Biochemist: The target is a Sphingomonas protein of the protein-L-isoaspartate O-methyltransferase family, possibly just one domain of it. Where does our antibody Fv sit?

Structural biologist: On a largely helical surface with adjoining loops and strands. All structures here are computed, and every effect on binding comes from a model's assessment of the interface, with nothing measured.

Biochemist: The target sequence is: MTVQTPIPDFAAARAAMVESQLRPQGVTDPAVLDAMGSVPREKFLPPRTRPLAYVDRAVLMGDGRFLPAPAVLGSLLTQMMP

The starting Fv is: VH: QVQLVQSGAEVKKPGSSVKVSCKASGGTFILFNISWVRQAPGQGLEWMGSIFILIDYTNYAQKFQGRVTITADESTSTAYMELSSLRSEDTAVYYCARLYFSILAHWGQGTLVTVSS VL: DIQMTQSPSSVSASVGDRVTITCRASQGISIHLNWYQQKPGKAPKLLIYAADKLESGVPSRFSGSGSGTDFTLTISSLQPEDFATYYCQQNYNEYTFGQGTKVEIK

Co-folded model of the target and the binder:
Amino acid sequence: MTVQTPIPDFAAARAAMVESQLRPQGVTDPAVLDAMGSVPREKFLPPRTRPLAYVDRAVLMGDGRFLPAPAVLGSLLTQMMP
Amino acid sequence: QVQLVQSGAEVKKPGSSVKVSCKASGGTFILFNISWVRQAPGQGLEWMGSIFILIDYTNYAQKFQGRVTITADESTSTAYMELSSLRSEDTAVYYCARLYFSILAHWGQGTLVTVSS
Amino acid sequence: DIQMTQSPSSVSASVGDRVTITCRASQGISIHLNWYQQKPGKAPKLLIYAADKLESGVPSRFSGSGSGTDFTLTISSLQPEDFATYYCQQNYNEYTFGQGTKVEIK
Repeated sequence: MTVQTPIPDFAAARAAMVESQLRPQGVTDPAVLDAMGSVPREKFLPPRTRPLAYVDRAVLMGDGRFLPAPAVLGSLLTQMMP
Repeated sequence: QVQLVQSGAEVKKPGSSVKVSCKASGGTFILFNISWVRQAPGQGLEWMGSIFILIDYTNYAQKFQGRVTITADESTSTAYMELSSLRSEDTAVYYCARLYFSILAHWGQGTLVTVSS
Repeated sequence: DIQMTQSPSSVSASVGDRVTITCRASQGISIHLNWYQQKPGKAPKLLIYAADKLESGVPSRFSGSGSGTDFTLTISSLQPEDFATYYCQQNYNEYTFGQGTKVEIK
């Protein structure tokens, strides 16, 4: 007996992350915004922390490492751009 | 303007593998997210998987898990899709497409792969 | 796991007709629904994204509506270049296409 669990609206959260976290904090490079607006952060997280995928802070991954806060990652990617 | 140019048509025997290429231009390739979608003759579109190049992360459709491998080569700005253990039902046009804010916005011209004995 | 069901499978229409195509998702997908046009021998072309947003360069006779599970693509006045197959596609979780709707000249 398997009951289908509703999937959180991660697509909306990802779009909101671009507009509410990245742009206001100075992450404005179109290629960086596109990449971050497409990468499914929730797929990197275990079920327990998956709902936190798009909060503006680092989130514990299942292997003891942290997925960086969106604005931190966006700023790092911007600095790596030539 | 992003452009995706795919390798040419291929004819393959059952049981073999095929590797289709997708050369990208018009942007910063390492930041591209590339998906592969196929279409059997007279049939609909079927997503196979996506690669997020910077982080080397691939997400495969469950149907193709174990048979498909999606890779990218930064030095040539080229993505690849390899499908193994080919069967006649794998005859299809294979498209690469670039995600733009999670939307399949830019498509390659397609590559016909024919599997016959 | 999200299945997309299009209706009708095909439609015969005349130039100038209003054509309506529907798409139903097997679960709620909010507005994360896109529409594509595909002509024979060509790659799909994005028409509508986020349920109702018109892609740049797409004629204004195309429009989309809906949210949740039920979505509609409308061509207000069919033109000769609109004879094609149309696909809906969800991007709420991964990617799933509807089976397509072929629009033919009567």

Numbering runs sequentially along each chain, and antibody residues are marked heavy or light. The first trial is light S30G, in CDR-L1, where the serine only grazes target Asp9. What happens?

Structural biologist: Predicted affinity falls, and the model cannot place the antibody with confidence. So faint a contact hardly explains that; glycine may loosen the loop.

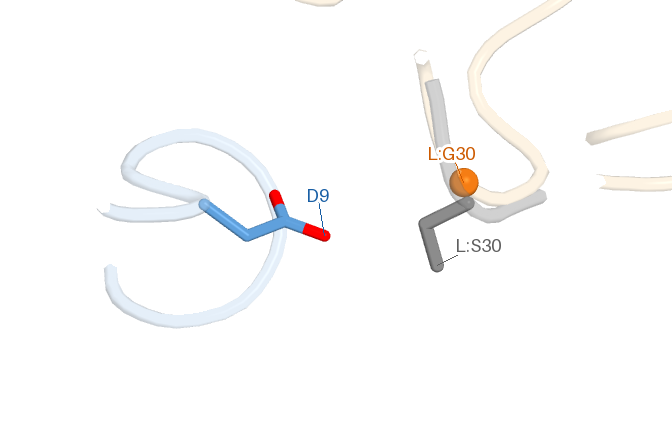
Light S30G near target Asp9, with the old side chain gray, the new one orange and target residues blue. Throughout, dashed lines are the polar contacts of just the one model drawn; a bond that most other predictions lack is treated as absent in the text.

Biochemist: Heavy Leu31, in CDR-H1, rests against target Ala31, Val32, Ala35 and Met81. What about L31F?

Structural biologist: Predicted affinity is about the same. The ring keeps those partners and adds target Leu77, while some contacts elsewhere disappear. This nonpolar patch seems to accept either hydrophobic side chain. Leucine stays.

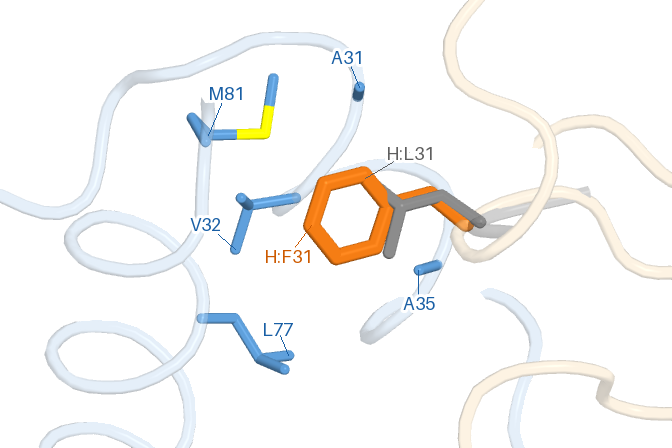
Heavy L31F with target Ala31, Val32, Ala35, Leu77 and Met81.

Biochemist: And heavy F52L, in CDR-H2? The phenylalanine lies over target Ser38, Val39 and Pro40.

Structural biologist: The modelled interface holds steady. Leucine loses target Pro40, but heavy Tyr57 picks it up and heavy Ile55 reaches target Val39, so neighbours may compensate. The change is not kept.

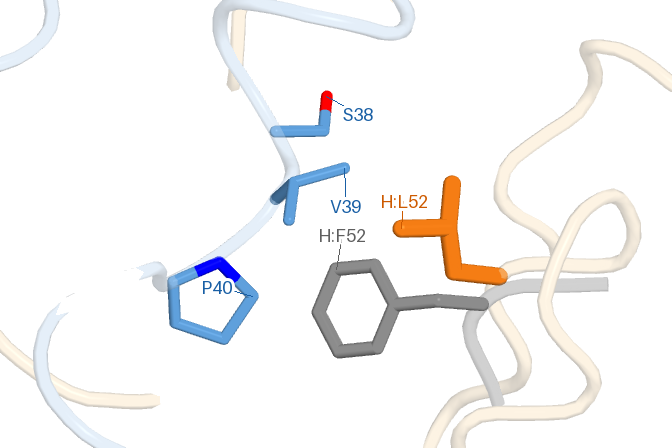
Heavy F52L with target Ser38, Val39 and Pro40.

Biochemist: In CDR-H3, heavy Ser102 hydrogen-bonds to target Arg14 and the Gly37 backbone, and through its own backbone to target Ser38. How does S102L fare?

Structural biologist: It is expected to hurt, and no reliable pose emerges. Leucine removes the hydroxyl and probably crowds a polar spot.

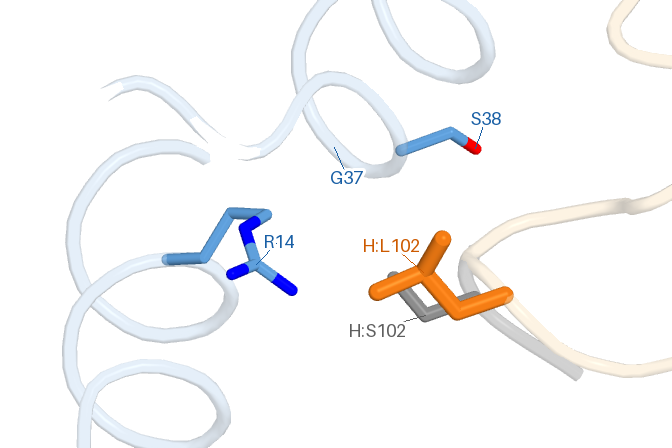
Heavy S102L with target Arg14, Gly37 and Ser38.

Biochemist: Next door, heavy Phe101 contacts target Val18, Leu33 and Asp34, with backbone hydrogen bonds to target Asp34 and Ser38. What does F101H do?

Structural biologist: Predicted affinity is lower, and the placement becomes uncertain. Histidine keeps a ring, but is probably too polar for the valine and leucine there.

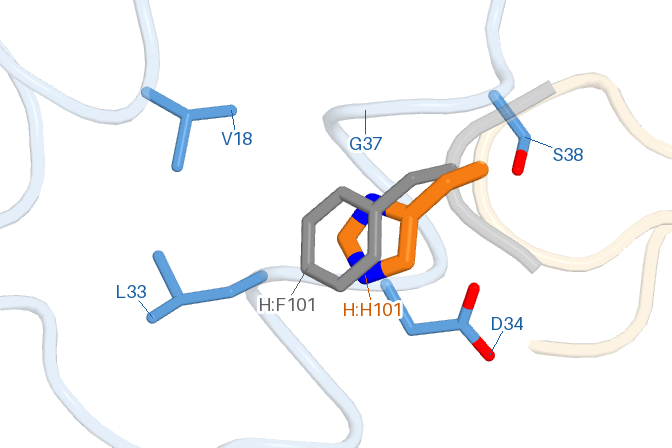
Heavy F101H with target Val18, Leu33, Asp34, Gly37 and Ser38.

Biochemist: Light Tyr92, in CDR-L3, lies along target Ile7 and Asp9 and hydrogen-bonds to the Ile7 backbone. Suppose we make Y92T?

Structural biologist: The modelled interface deteriorates, leaving no dependable pose. Threonine retains a hydroxyl but is likely too short to cover this stretch.

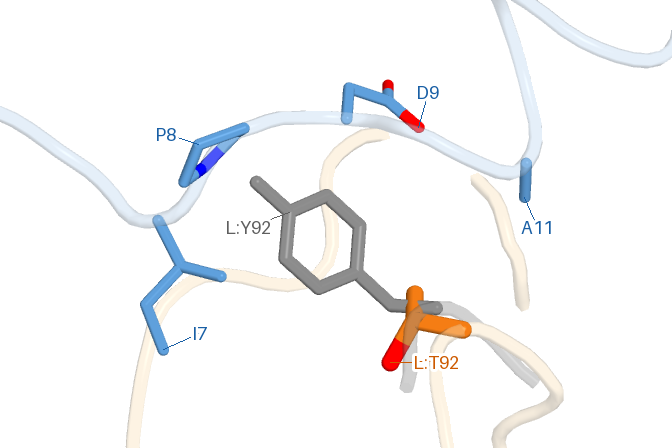
Light Y92T with target Ile7, Pro8, Asp9 and Ala11.

Biochemist: Then light H32I, in CDR-L1? The histidine hydrogen-bonds to target Asp9 and touches target Ala11 and Ala12.

Structural biologist: Predicted affinity falls sharply, again without a trustworthy pose. A branched, nonpolar side chain may fit poorly where a flat, polar ring sits beside an aspartate. The starting design remains the parent sequence.

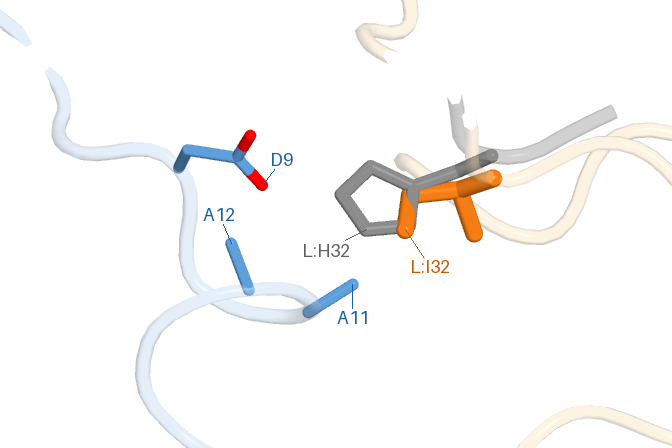
Light H32I with target Asp9, Ala11 and Ala12.

Biochemist: Heavy Tyr57, in CDR-H2, leans on target Lys43 and Phe44. What comes of Y57L?

Structural biologist: Predicted affinity rises substantially, and this becomes the parent sequence. Leucine keeps target Phe44 and trades Lys43 for Met61. Heavy Phe52 now also reaches target Phe44, heavy Leu31 reaches target Leu77, and heavy Asn33 hydrogen-bonds to the target Ala35 backbone. The smaller hydrophobic side chain plausibly lets the heavy loops settle closer.

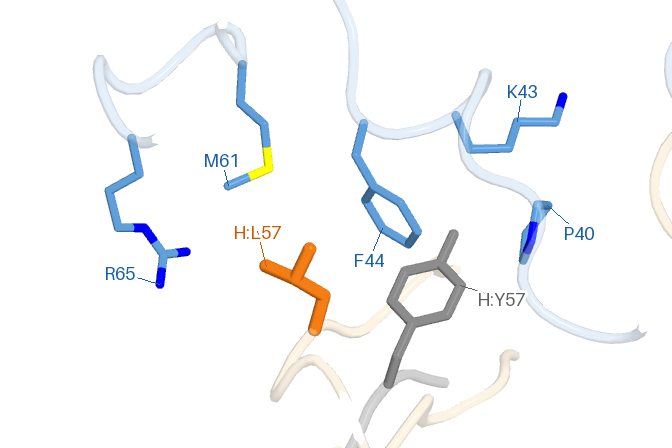
Heavy Y57L with target Pro40, Lys43, Phe44, Met61 and Arg65.

Biochemist: Now heavy Y100R + light E94D. The CDR-H3 tyrosine contacts target Asp34, and the CDR-L3 glutamate forms a salt bridge with target Lys43.

Structural biologist: The pair is expected to help, and both enter the parent sequence. Aspartate preserves the salt bridge, arginine only brushes target Asp34 and Ser38, and heavy Phe101 gains target Gly37. Positive charge near an aspartate might be favorable, as might a shorter partner for the lysine, but neither change can be credited alone.

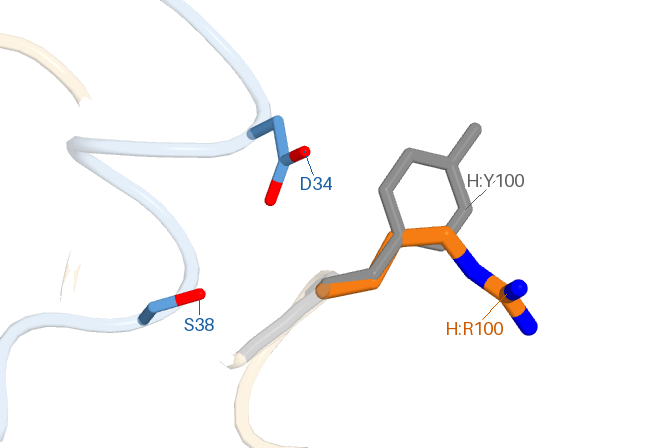
Heavy Y100R with target Asp34 and Ser38.

Biochemist: Heavy Leu54, in CDR-H2, now sits against target Ala35, Val39, Leu73 and Leu77. How about L54H?

Structural biologist: The modelled interface improves, so histidine joins the parent sequence. It keeps those partners except Val39. Hydrogen bonds from heavy Ser102 to target Gly37 and from light His32 to target Asp9 vanish, so neither looks essential. The contacts do not explain the gain; perhaps a polar ring suits the patch's edge.

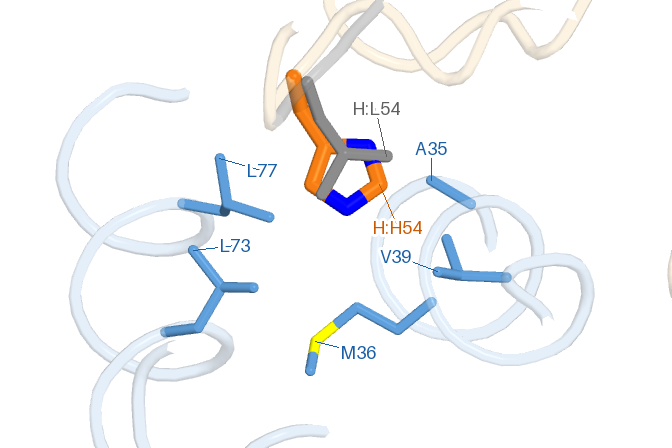
Heavy L54H with target Ala35, Met36, Val39, Leu73 and Leu77.

Biochemist: Consider heavy L99F + F101L, both in CDR-H3. Leu99 touches target Ser38, while Phe101 covers target Leu33, Asp34 and Gly37.

Structural biologist: Predicted affinity barely moves, and neither is kept. Heavy Phe99 still meets target Ser38, while heavy Leu101 retains only target Asp34. The salt bridge from heavy Arg98 to that aspartate goes, and heavy Asn33 gains a hydrogen bond to target Ser38. The effects may offset each other.

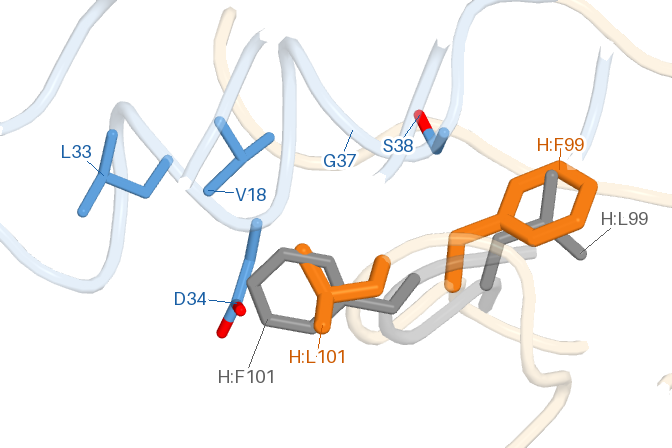
Heavy L99F + F101L with target Val18, Leu33, Asp34, Gly37 and Ser38.

Biochemist: What of heavy N59A, in CDR-H2, where asparagine rests on target Lys43?

Structural biologist: The modelled interface is essentially unchanged. Alanine touches target Phe44 instead, and the light chain gains contact with target Ile7 as CDR-H2 loses some packing. The amide seems dispensable, though the parent sequence retains it.

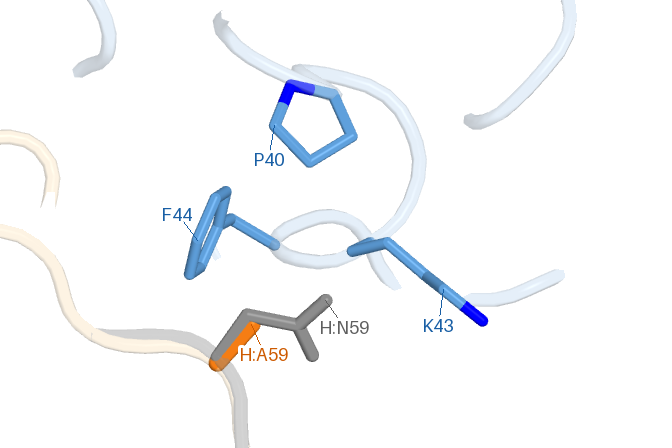
Heavy N59A with target Pro40, Lys43 and Phe44.

Biochemist: And heavy L99Y + S102Y? Both old residues meet target Ser38, the serine through a backbone hydrogen bond.

Structural biologist: Predicted affinity is lower, so both are dropped. Yet the Ser38 contacts persist, and heavy Tyr102 adds packing against target Arg14 and Pro40, so the contacts give no clear reason. Together with S102L, this suggests that bulk at heavy 102 is unwelcome, although L99Y could contribute.

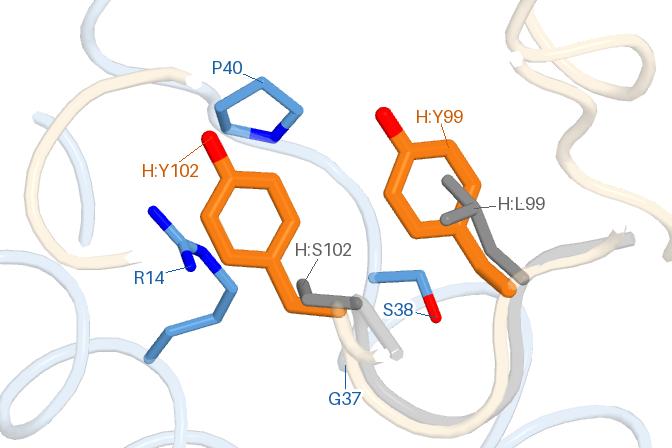
Heavy L99Y + S102Y with target Arg14, Gly37, Ser38 and Pro40.

Biochemist: What about heavy F101W, replacing the ring on target Leu33, Asp34 and Gly37?

Structural biologist: It is expected to make little difference. Tryptophan keeps those contacts and the backbone hydrogen bonds and reaches target Val18, while heavy Asn33 and Leu99 lose their packing on target Ser38. There appears to be room for a larger ring, but phenylalanine stays.

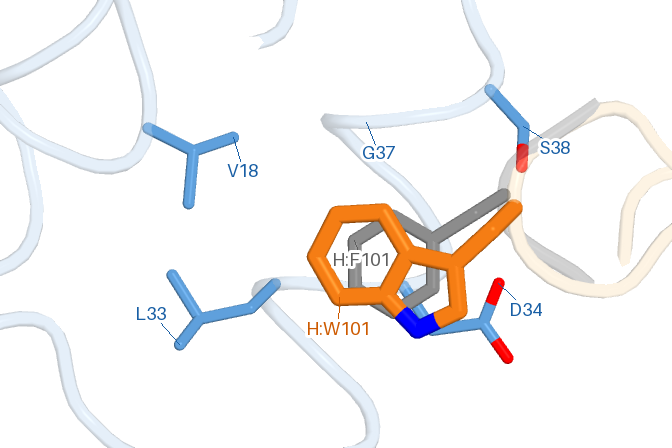
Heavy F101W with target Val18, Leu33, Asp34, Gly37 and Ser38.

Biochemist: Take heavy N33L + F101I. The CDR-H1 asparagine bonds to the target Ala35 backbone and touches Ser38; the phenylalanine again covers target Leu33, Asp34 and Gly37.

Structural biologist: The modelled interface deteriorates badly, and the parent sequence stands. Heavy Leu33 contacts target Ala35, Ser38 and Val39 but cannot make that hydrogen bond. Heavy Ile101 keeps its backbone bonds yet loses target Leu33 and Gly37. Since F101L loses similar packing in a neutral pair, I suspect the missing amide or isoleucine's branching, but the trial cannot separate them.

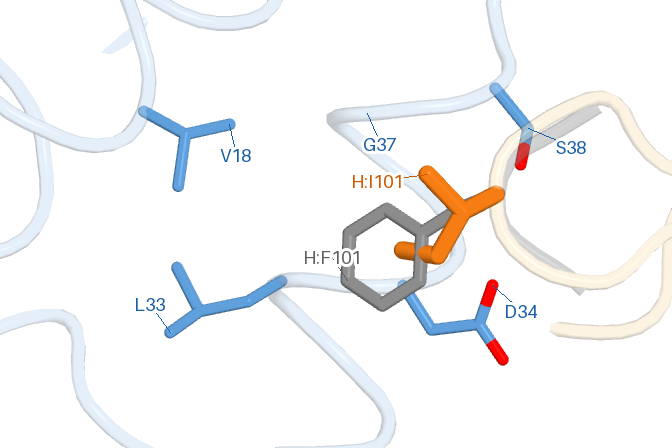
Heavy F101I with target Val18, Leu33, Asp34, Gly37 and Ser38.

Biochemist: Heavy Leu31 now contacts target Ala31, Val32, Ala35, Leu77 and Met81. What does L31N do?

Structural biologist: Predicted affinity falls steeply, so leucine remains. Asparagine hydrogen-bonds to target Asp34 but abandons the nonpolar patch. With phenylalanine tolerated here, hydrophobic coverage is probably what counts.

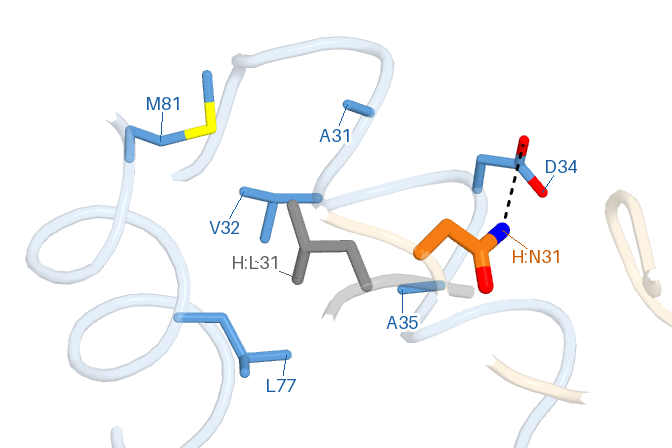
Heavy L31N with target Ala31, Val32, Asp34, Ala35, Leu77 and Met81.

Biochemist: And light N93F, in CDR-L3, where asparagine hydrogen-bonds to target Lys43?

Structural biologist: Predicted affinity stays roughly level, and the change is not adopted. The ring lies against target Ile7, Phe10 and Lys43, perhaps replacing the hydrogen bond with packing of similar value.

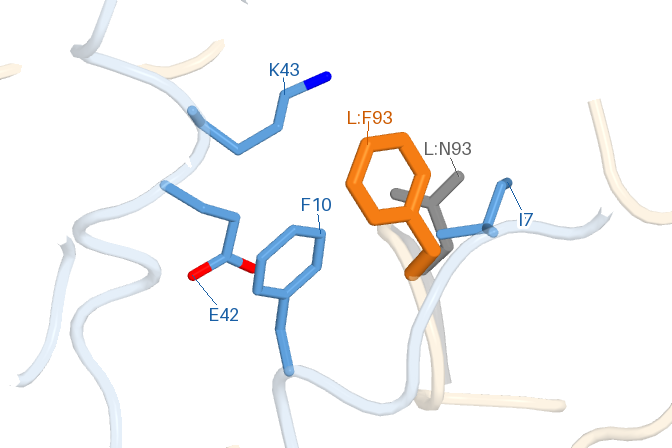
Light N93F with target Ile7, Phe10, Glu42 and Lys43.

Biochemist: Which design is best overall?

Structural biologist: The one carrying heavy L54H + Y57L + Y100R and light E94D. Its predicted affinity is far higher than at the start, and its interface is modelled with confidence.

Its sequence is: VH: QVQLVQSGAEVKKPGSSVKVSCKASGGTFILFNISWVRQAPGQGLEWMGSIFIHIDLTNYAQKFQGRVTITADESTSTAYMELSSLRSEDTAVYYCARLRFSILAHWGQGTLVTVSS VL: DIQMTQSPSSVSASVGDRVTITCRASQGISIHLNWYQQKPGKAPKLLIYAADKLESGVPSRFSGSGSGTDFTLTISSLQPEDFATYYCQQNYNDYTFGQGTKVEIK

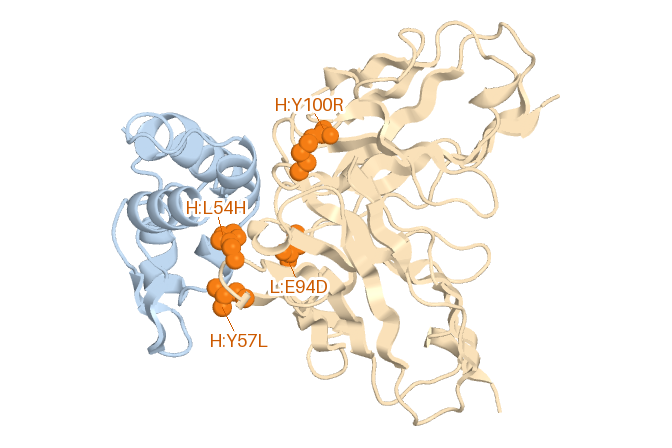
The final complex, with the target pale blue, the antibody pale orange and side chains that differ from the start as orange spheres.

Biochemist: So what does this target want from a binder?

Structural biologist: The predictions favor hydrophobic side chains at heavy 31, on the patch around target Val32 and Leu77, and at heavy 101, beside target Leu33. They prefer leucine to tyrosine at heavy 57, against target Phe44 and Met61, and histidine to leucine at heavy 54. Heavy 102 does best as a small serine, and light Ser30, His32 and Tyr92 are worth keeping near target Asp9.

The best model also pairs heavy Arg98 with target Asp34, heavy Asn33 with the target Ala35 backbone, and light Asp94 with target Lys43; Asp94 and heavy Arg100 are supported only together. Heavy 52, heavy 59 and light 93 each tolerate the alternative tried. The predictions argue against polar residues at heavy 31 or 101, bulk at heavy 102, and combining heavy N33L with F101I. Extra contacts alone do not ensure higher predicted affinity.